# Substitutions in a minibinder against ribosomal protein YlxQ

The target is ribosomal protein YlxQ from Eubacteriales.

Target sequence: MKNNKIYSLISLCARARRLCSGNFSVEKAVKNQSAYVVIVAKDASDNTKKLFDQKCNYYGIPYYEYGTKDELGKYSGNEMRTSIAILDEGFGNQIIKYMNVNENMEV

Starting binder: SKEEREAMELLEKVASKLPPERAEEIRRVAEEMRRKIKAGEMDEEEYIRYKHELMAKLKEAGAKTVYIQLVIIKFRPFWLRGLAEAEAAAAAQ

All structures and changes in binding described here are computed, not measured.

## Step 1: K13Q+V66M+I73L

Binder K13, in helix 1, grazes target V107. In helix 4, V66 rests against target N100 and E103, and I73 against target Y36, P62, G92, N93 and I96.

The variant should bind far less avidly than the starting design and is dropped. It yields no reliable model of the complex, so the cause is unclear.

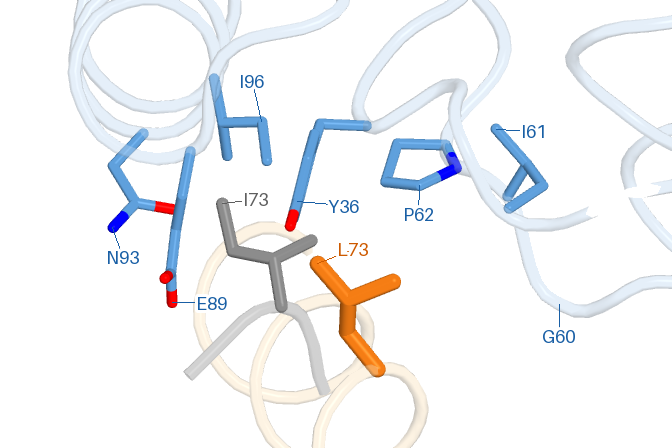
I73L near target Y36, P62 and N93, with the old side chain gray, the new one orange and target residues blue. Here and below, any dashes link polar atoms that lie close in one sampled model; the discussion ignores those that don't recur across predictions.

## Step 2: V14A+L70F

Binder V14, in helix 1, brushes target V107, while L70, in helix 4, lies against target N93, I96 and K97.

If both substitutions are made, predicted binding is far worse, so the starting design stays. The variant cannot be placed with confidence. Phenylalanine may be too bulky, or alanine may weaken the binder's fold.

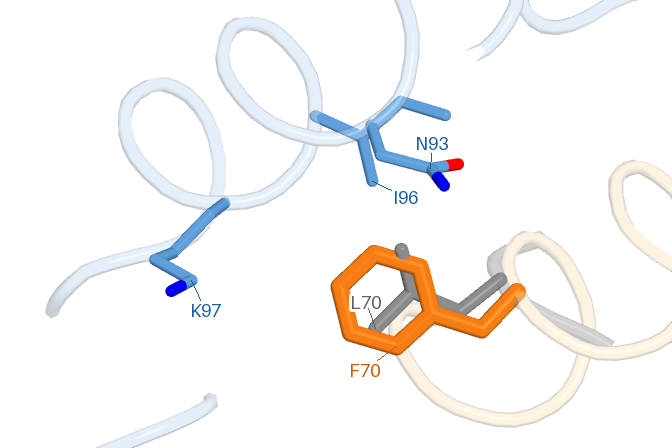
L70F beside target N93, I96 and K97.

## Step 3: V66A

Binder V66, which touches target N100 and E103, now changes alone.

The computed verdict is strongly destabilizing for binding, and valine stays. A66 retains only target N100, and binder P77 loses target E89. The smaller side chain may let helix 4 shift.

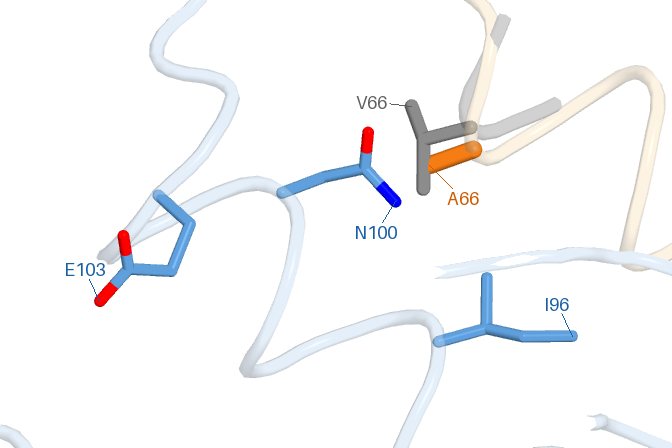
V66A with target I96, N100 and E103.

## Step 4: I73N

Binder I73 sits among target Y36, P62, G92, N93 and I96.

The binder with I73N should bind more avidly than the starting design, and becomes the best design so far. N73 still lies against target Y36, and now hydrogen-bonds to its backbone and to target N93. Binder R76 trades its hydrogen bond with target Y36 for one with the backbone of target A35, and binder P77 gains contact with target Y36. The amide probably satisfies polar groups that isoleucine could only cover.

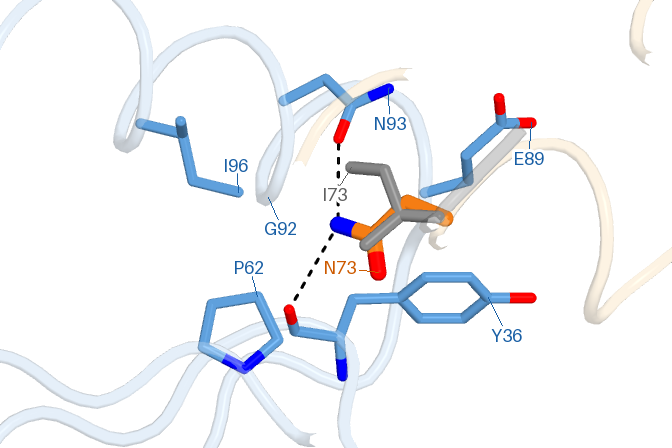
I73N among target Y36, P62, N93 and I96.

## Step 5: E44D+N73M+P77A

Binder E44, in helix 3, touches target Q33. In helix 4, N73 hydrogen-bonds to target Y36 and N93, and P77 meets target Y36 and E89.

With these substitutions, binding is expected to be far worse, and none is kept. No dependable bound structure emerges. Methionine cannot replace the amide's hydrogen bonds, which is one plausible cause.

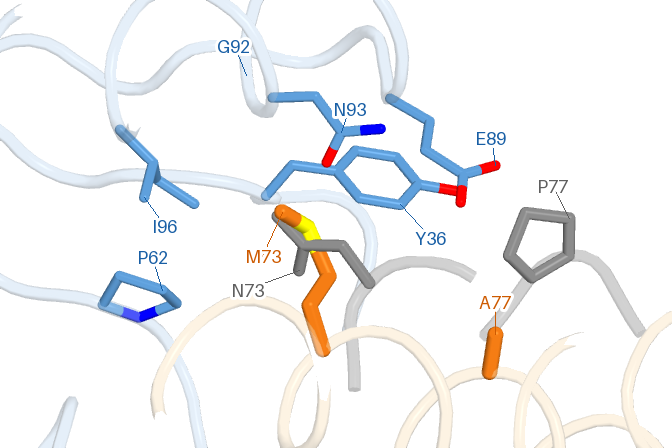
N73M+P77A near target Y36, E89 and N93.

## Step 6: R76N+P77L

Binder R76, in helix 4, hydrogen-bonds to the target backbone at Q33 and A35 and leans on target Y36. Its neighbor P77 touches target Y36 and E89.

The pair is modelled as strongly destabilizing for binding and is discarded. N76 scarcely reaches target Q33 and I61, L77 keeps only target E89, and binder K51 loses its bond to the backbone of target G60. Asparagine is probably too short to stand in for arginine, though P77L may contribute.

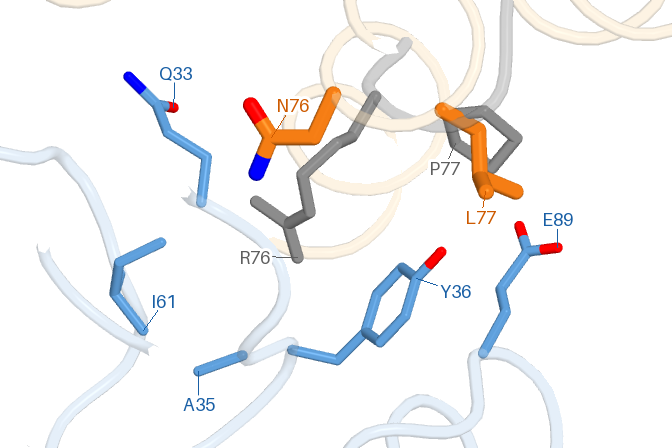
R76N+P77L with target Q33, A35, Y36 and E89.

## Step 7: Y67N

Binder Y67, in helix 4, has no persistent target contact in the best design so far, although it touches target E106 and V107 in the starting model.

The variant should bind less avidly, so tyrosine stays. N67 rests against target V107, and the contacts do not explain the loss.

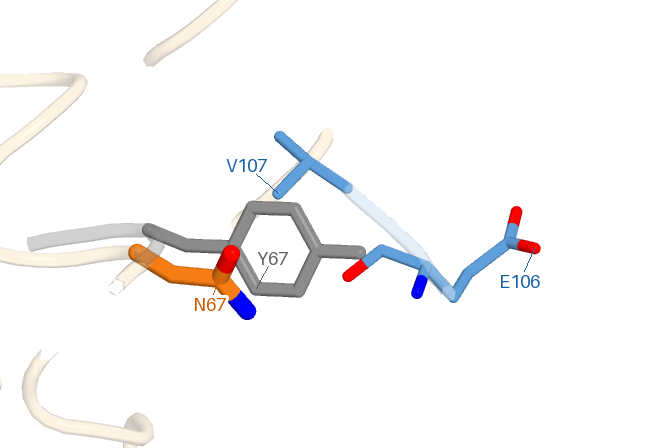
Y67N beside target E106 and V107.

## Step 8: L70I+P77A

Binder L70 contacts target N93, I96 and K97, and binder P77 contacts target Y36 and E89.

If both change, the binder is predicted to bind far worse, and neither substitution is retained. I70 keeps the same partners, but A77 hardly reaches its own, and binder E44 and Y47 lose target Q33. This suggests position 77 as the cause, without isolating it.

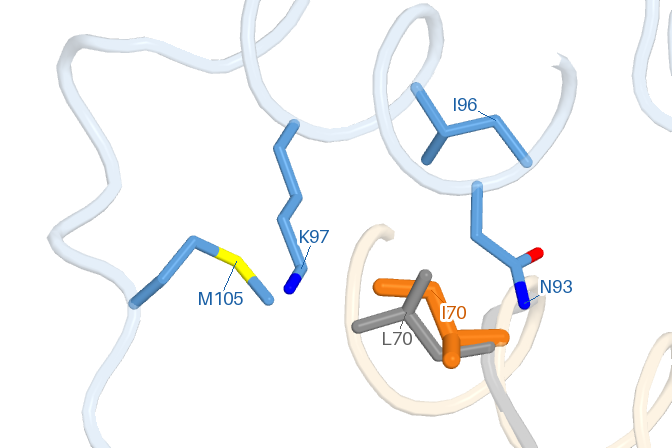
L70I against target N93, I96 and K97.

## Step 9: Y47F+Q69D+P77S

Binder Y47, in helix 3, touches target Q33. In helix 4, Q69 lies against target P62, Y64 and I96 and hydrogen-bonds to that tyrosine, while P77 meets target Y36 and E89.

The predicted effect is stabilizing for binding, and all three substitutions carry forward. F47 keeps target Q33, and D69 keeps target P62, I96 and the bond to Y64. S77 now hydrogen-bonds to target Y36 and E89. Binder R76 switches its bonds to the target's Q33 side chain and G60 backbone. Serine's hydroxyl plausibly suits its polar neighbors, but no single substitution can be credited.

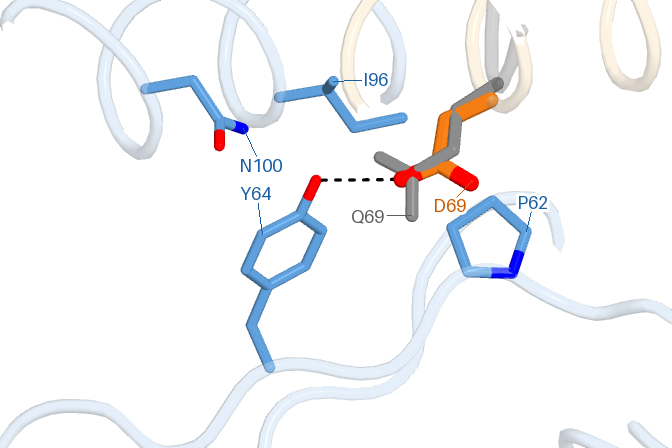
Q69D with target P62, Y64 and I96.

## Step 10: V66A+L70I

Binder V66 now touches target N100, and binder L70 still covers target N93, I96 and K97.

The variant should bind about as avidly as the best design so far, which stays unchanged. I70 keeps leucine's partners. A66 touches target N100 and M105, and its backbone hydrogen-bonds to target E103. These contacts may make up for the smaller side chain, unlike in step 3.

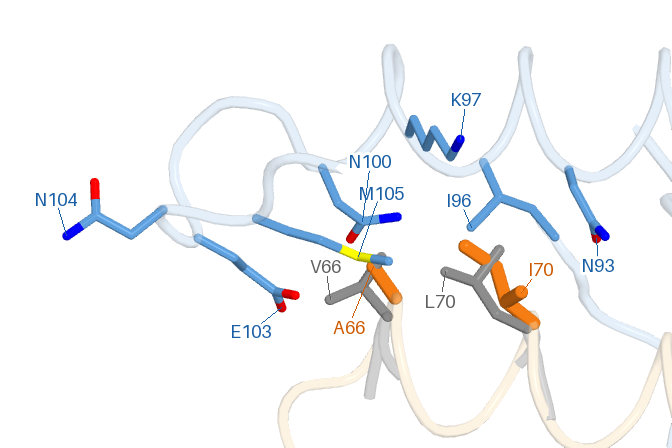
V66A+L70I along target I96, K97, N100, E103 and M105.

## Step 11: K51Y+L70K

Binder K51, in helix 3, hydrogen-bonds to target Q33 and the backbone of target Y59 and G60. Binder L70 lies on target N93, I96 and K97.

If these substitutions are made, modelled binding is worse, so they are dropped. Y51 touches target G60 without any of those bonds, and binder M55 loses that glycine. K70 keeps leucine's partners. Either the lost bonds or a positive charge beside target K97 could be responsible.

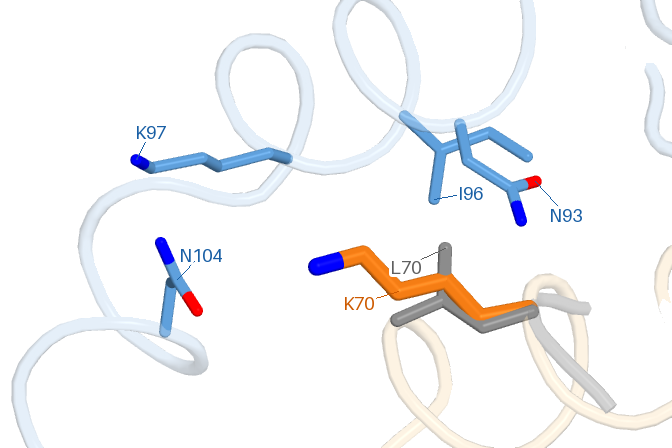
L70K near target N93, I96 and K97.

## Step 12: E44D+R76L+S77Y

Binder E44 skims target K31, N32 and Q33. Binder R76 hydrogen-bonds to target Q33 and G60, and S77 to target Y36 and E89.

The computed verdict is strongly destabilizing for binding, and the set is rejected. There is no trustworthy bound model. Leucine cannot form arginine's side-chain bonds, and tyrosine may crowd the serine site.

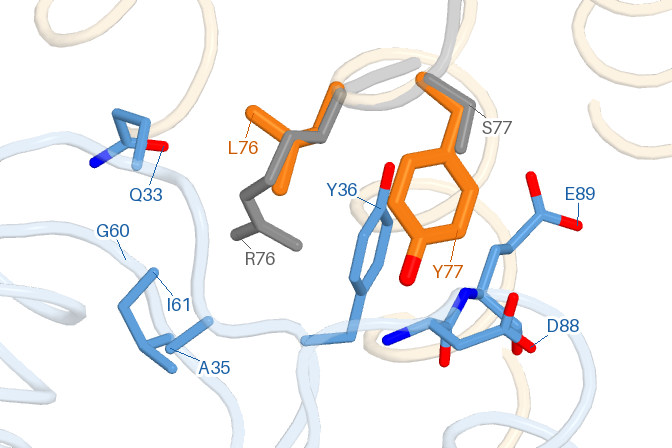
R76L+S77Y laid onto the earlier design's pose, near target Q33, Y36, G60 and E89.

## Step 13: E44M+K51Q

Binder E44 only brushes target K31, N32 and Q33, while K51 bonds to target Q33 and the backbone of target Y59 and G60.

The binder with this pair should bind more avidly, and becomes the best design so far. M44 settles against target N32, and Q51 keeps the bond to target Y59 and contact with G60. Binder M55 loses its hold on target G60, and binder D69 its bond to target Y64. Added packing or a lower cost of burying charge may outweigh the lost bonds, but the contacts leave this open.

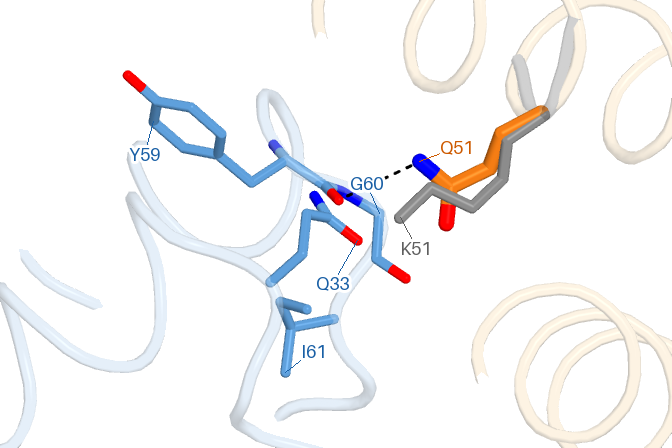
K51Q beside target Q33, Y59 and G60.

## Step 14: M55K+V66A

Binder M55, in helix 3, grazes target G60, and binder V66 touches target N100 and M105.

With both substitutions, the binder is expected to bind about equally well, and neither is adopted. K55 and A66 make the same contacts as before, which probably explains the tolerance.

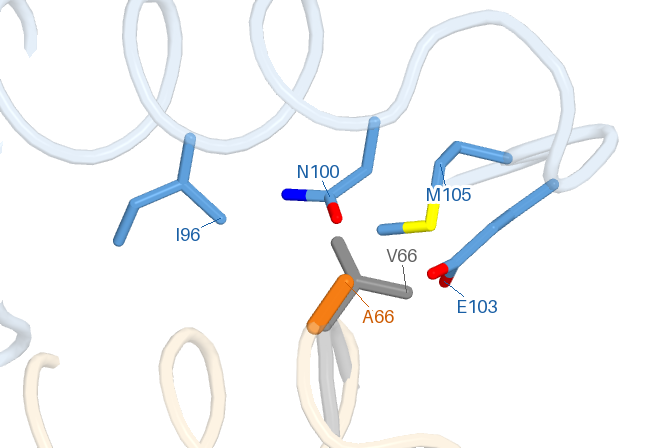
V66A near target N100, E103 and M105.

## Step 15: Q51I+N73Q+S77R

Binder Q51 hydrogen-bonds to the backbone of target Y59, N73 to target N93 and the Y36 backbone, and S77 to target Y36 and E89.

The change is predicted to be strongly destabilizing for binding and is discarded. I51 loses its hydrogen bond, Q73 loses target N93, and R77 loses target Y36 while forming a salt bridge with target E89. That bridge apparently cannot offset the lost bonds, and the longer side chains may displace helix 4.

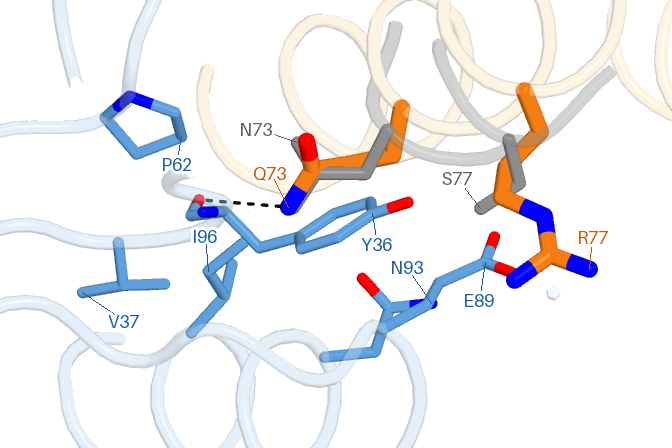
N73Q+S77R with target Y36, E89, N93 and I96.

## Step 16: E24K+E46D+V66A

Binder E24, in helix 2, and E46, in helix 3, make no lasting target contact. Binder V66 touches target N100 and M105.

The variant should bind about as avidly as the best design so far and is not carried forward. K24 and D46 remain out of steady contact and A66 keeps both partners, so the interface probably changes little.

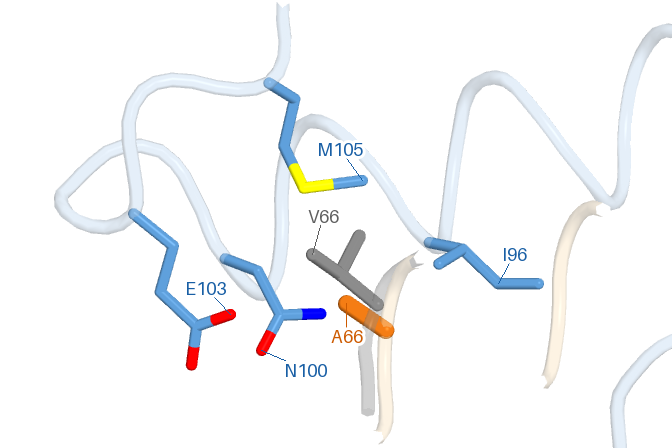
V66A alongside target I96, N100 and M105.

## The resulting design

The overall best comes from step 13 and carries E44M+Y47F+K51Q+Q69D+I73N+P77S. It is predicted to bind far better than the starting design, with a confidently modelled interface.

Final binder: SKEEREAMELLEKVASKLPPERAEEIRRVAEEMRRKIKAGEMDMEEFIRYQHELMAKLKEAGAKTVYIDLVINKFRSFWLRGLAEAEAAAAAQ

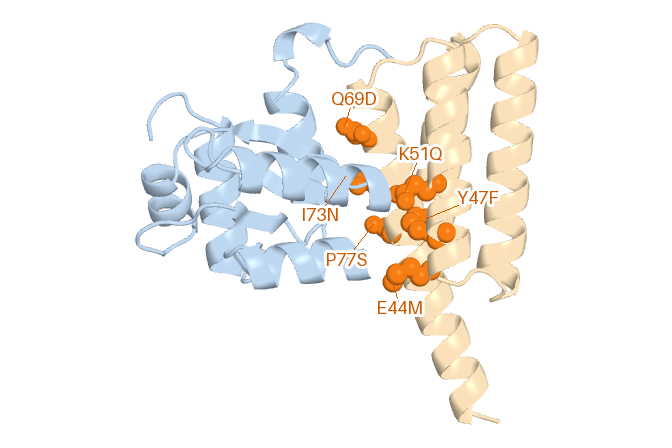
The final complex, with the target pale blue, the binder pale orange and side chains that differ from the start as orange spheres.

## What this target wants from a binder

The predictions favor compact polar side chains where binder helix 4 meets target Y36, E89 and N93. Asparagine at binder position 73 is the only gain shown by a lone substitution, while serine at 77 arrives together with F47 and D69. Nearby, the favored binder keeps the long R76 reaching the target backbone, K74 pairing with target E89, L70 covering target I96, and tyrosine at 67.

On helix 3, the predictions favor binder M44 and Q51 as a pair, one lying against target N32 and the other bonding to the backbone of target Y59. Valine is the safer choice at binder position 66, since alanine is costly in the starting design and tolerated in later combinations.

The predictions disfavor combinations that shorten binder R76, put leucine, methionine or glutamine at 73, put alanine or a large residue at 77, or put tyrosine or isoleucine at 51. None of these is tested alone, so the warnings apply most firmly to the combinations.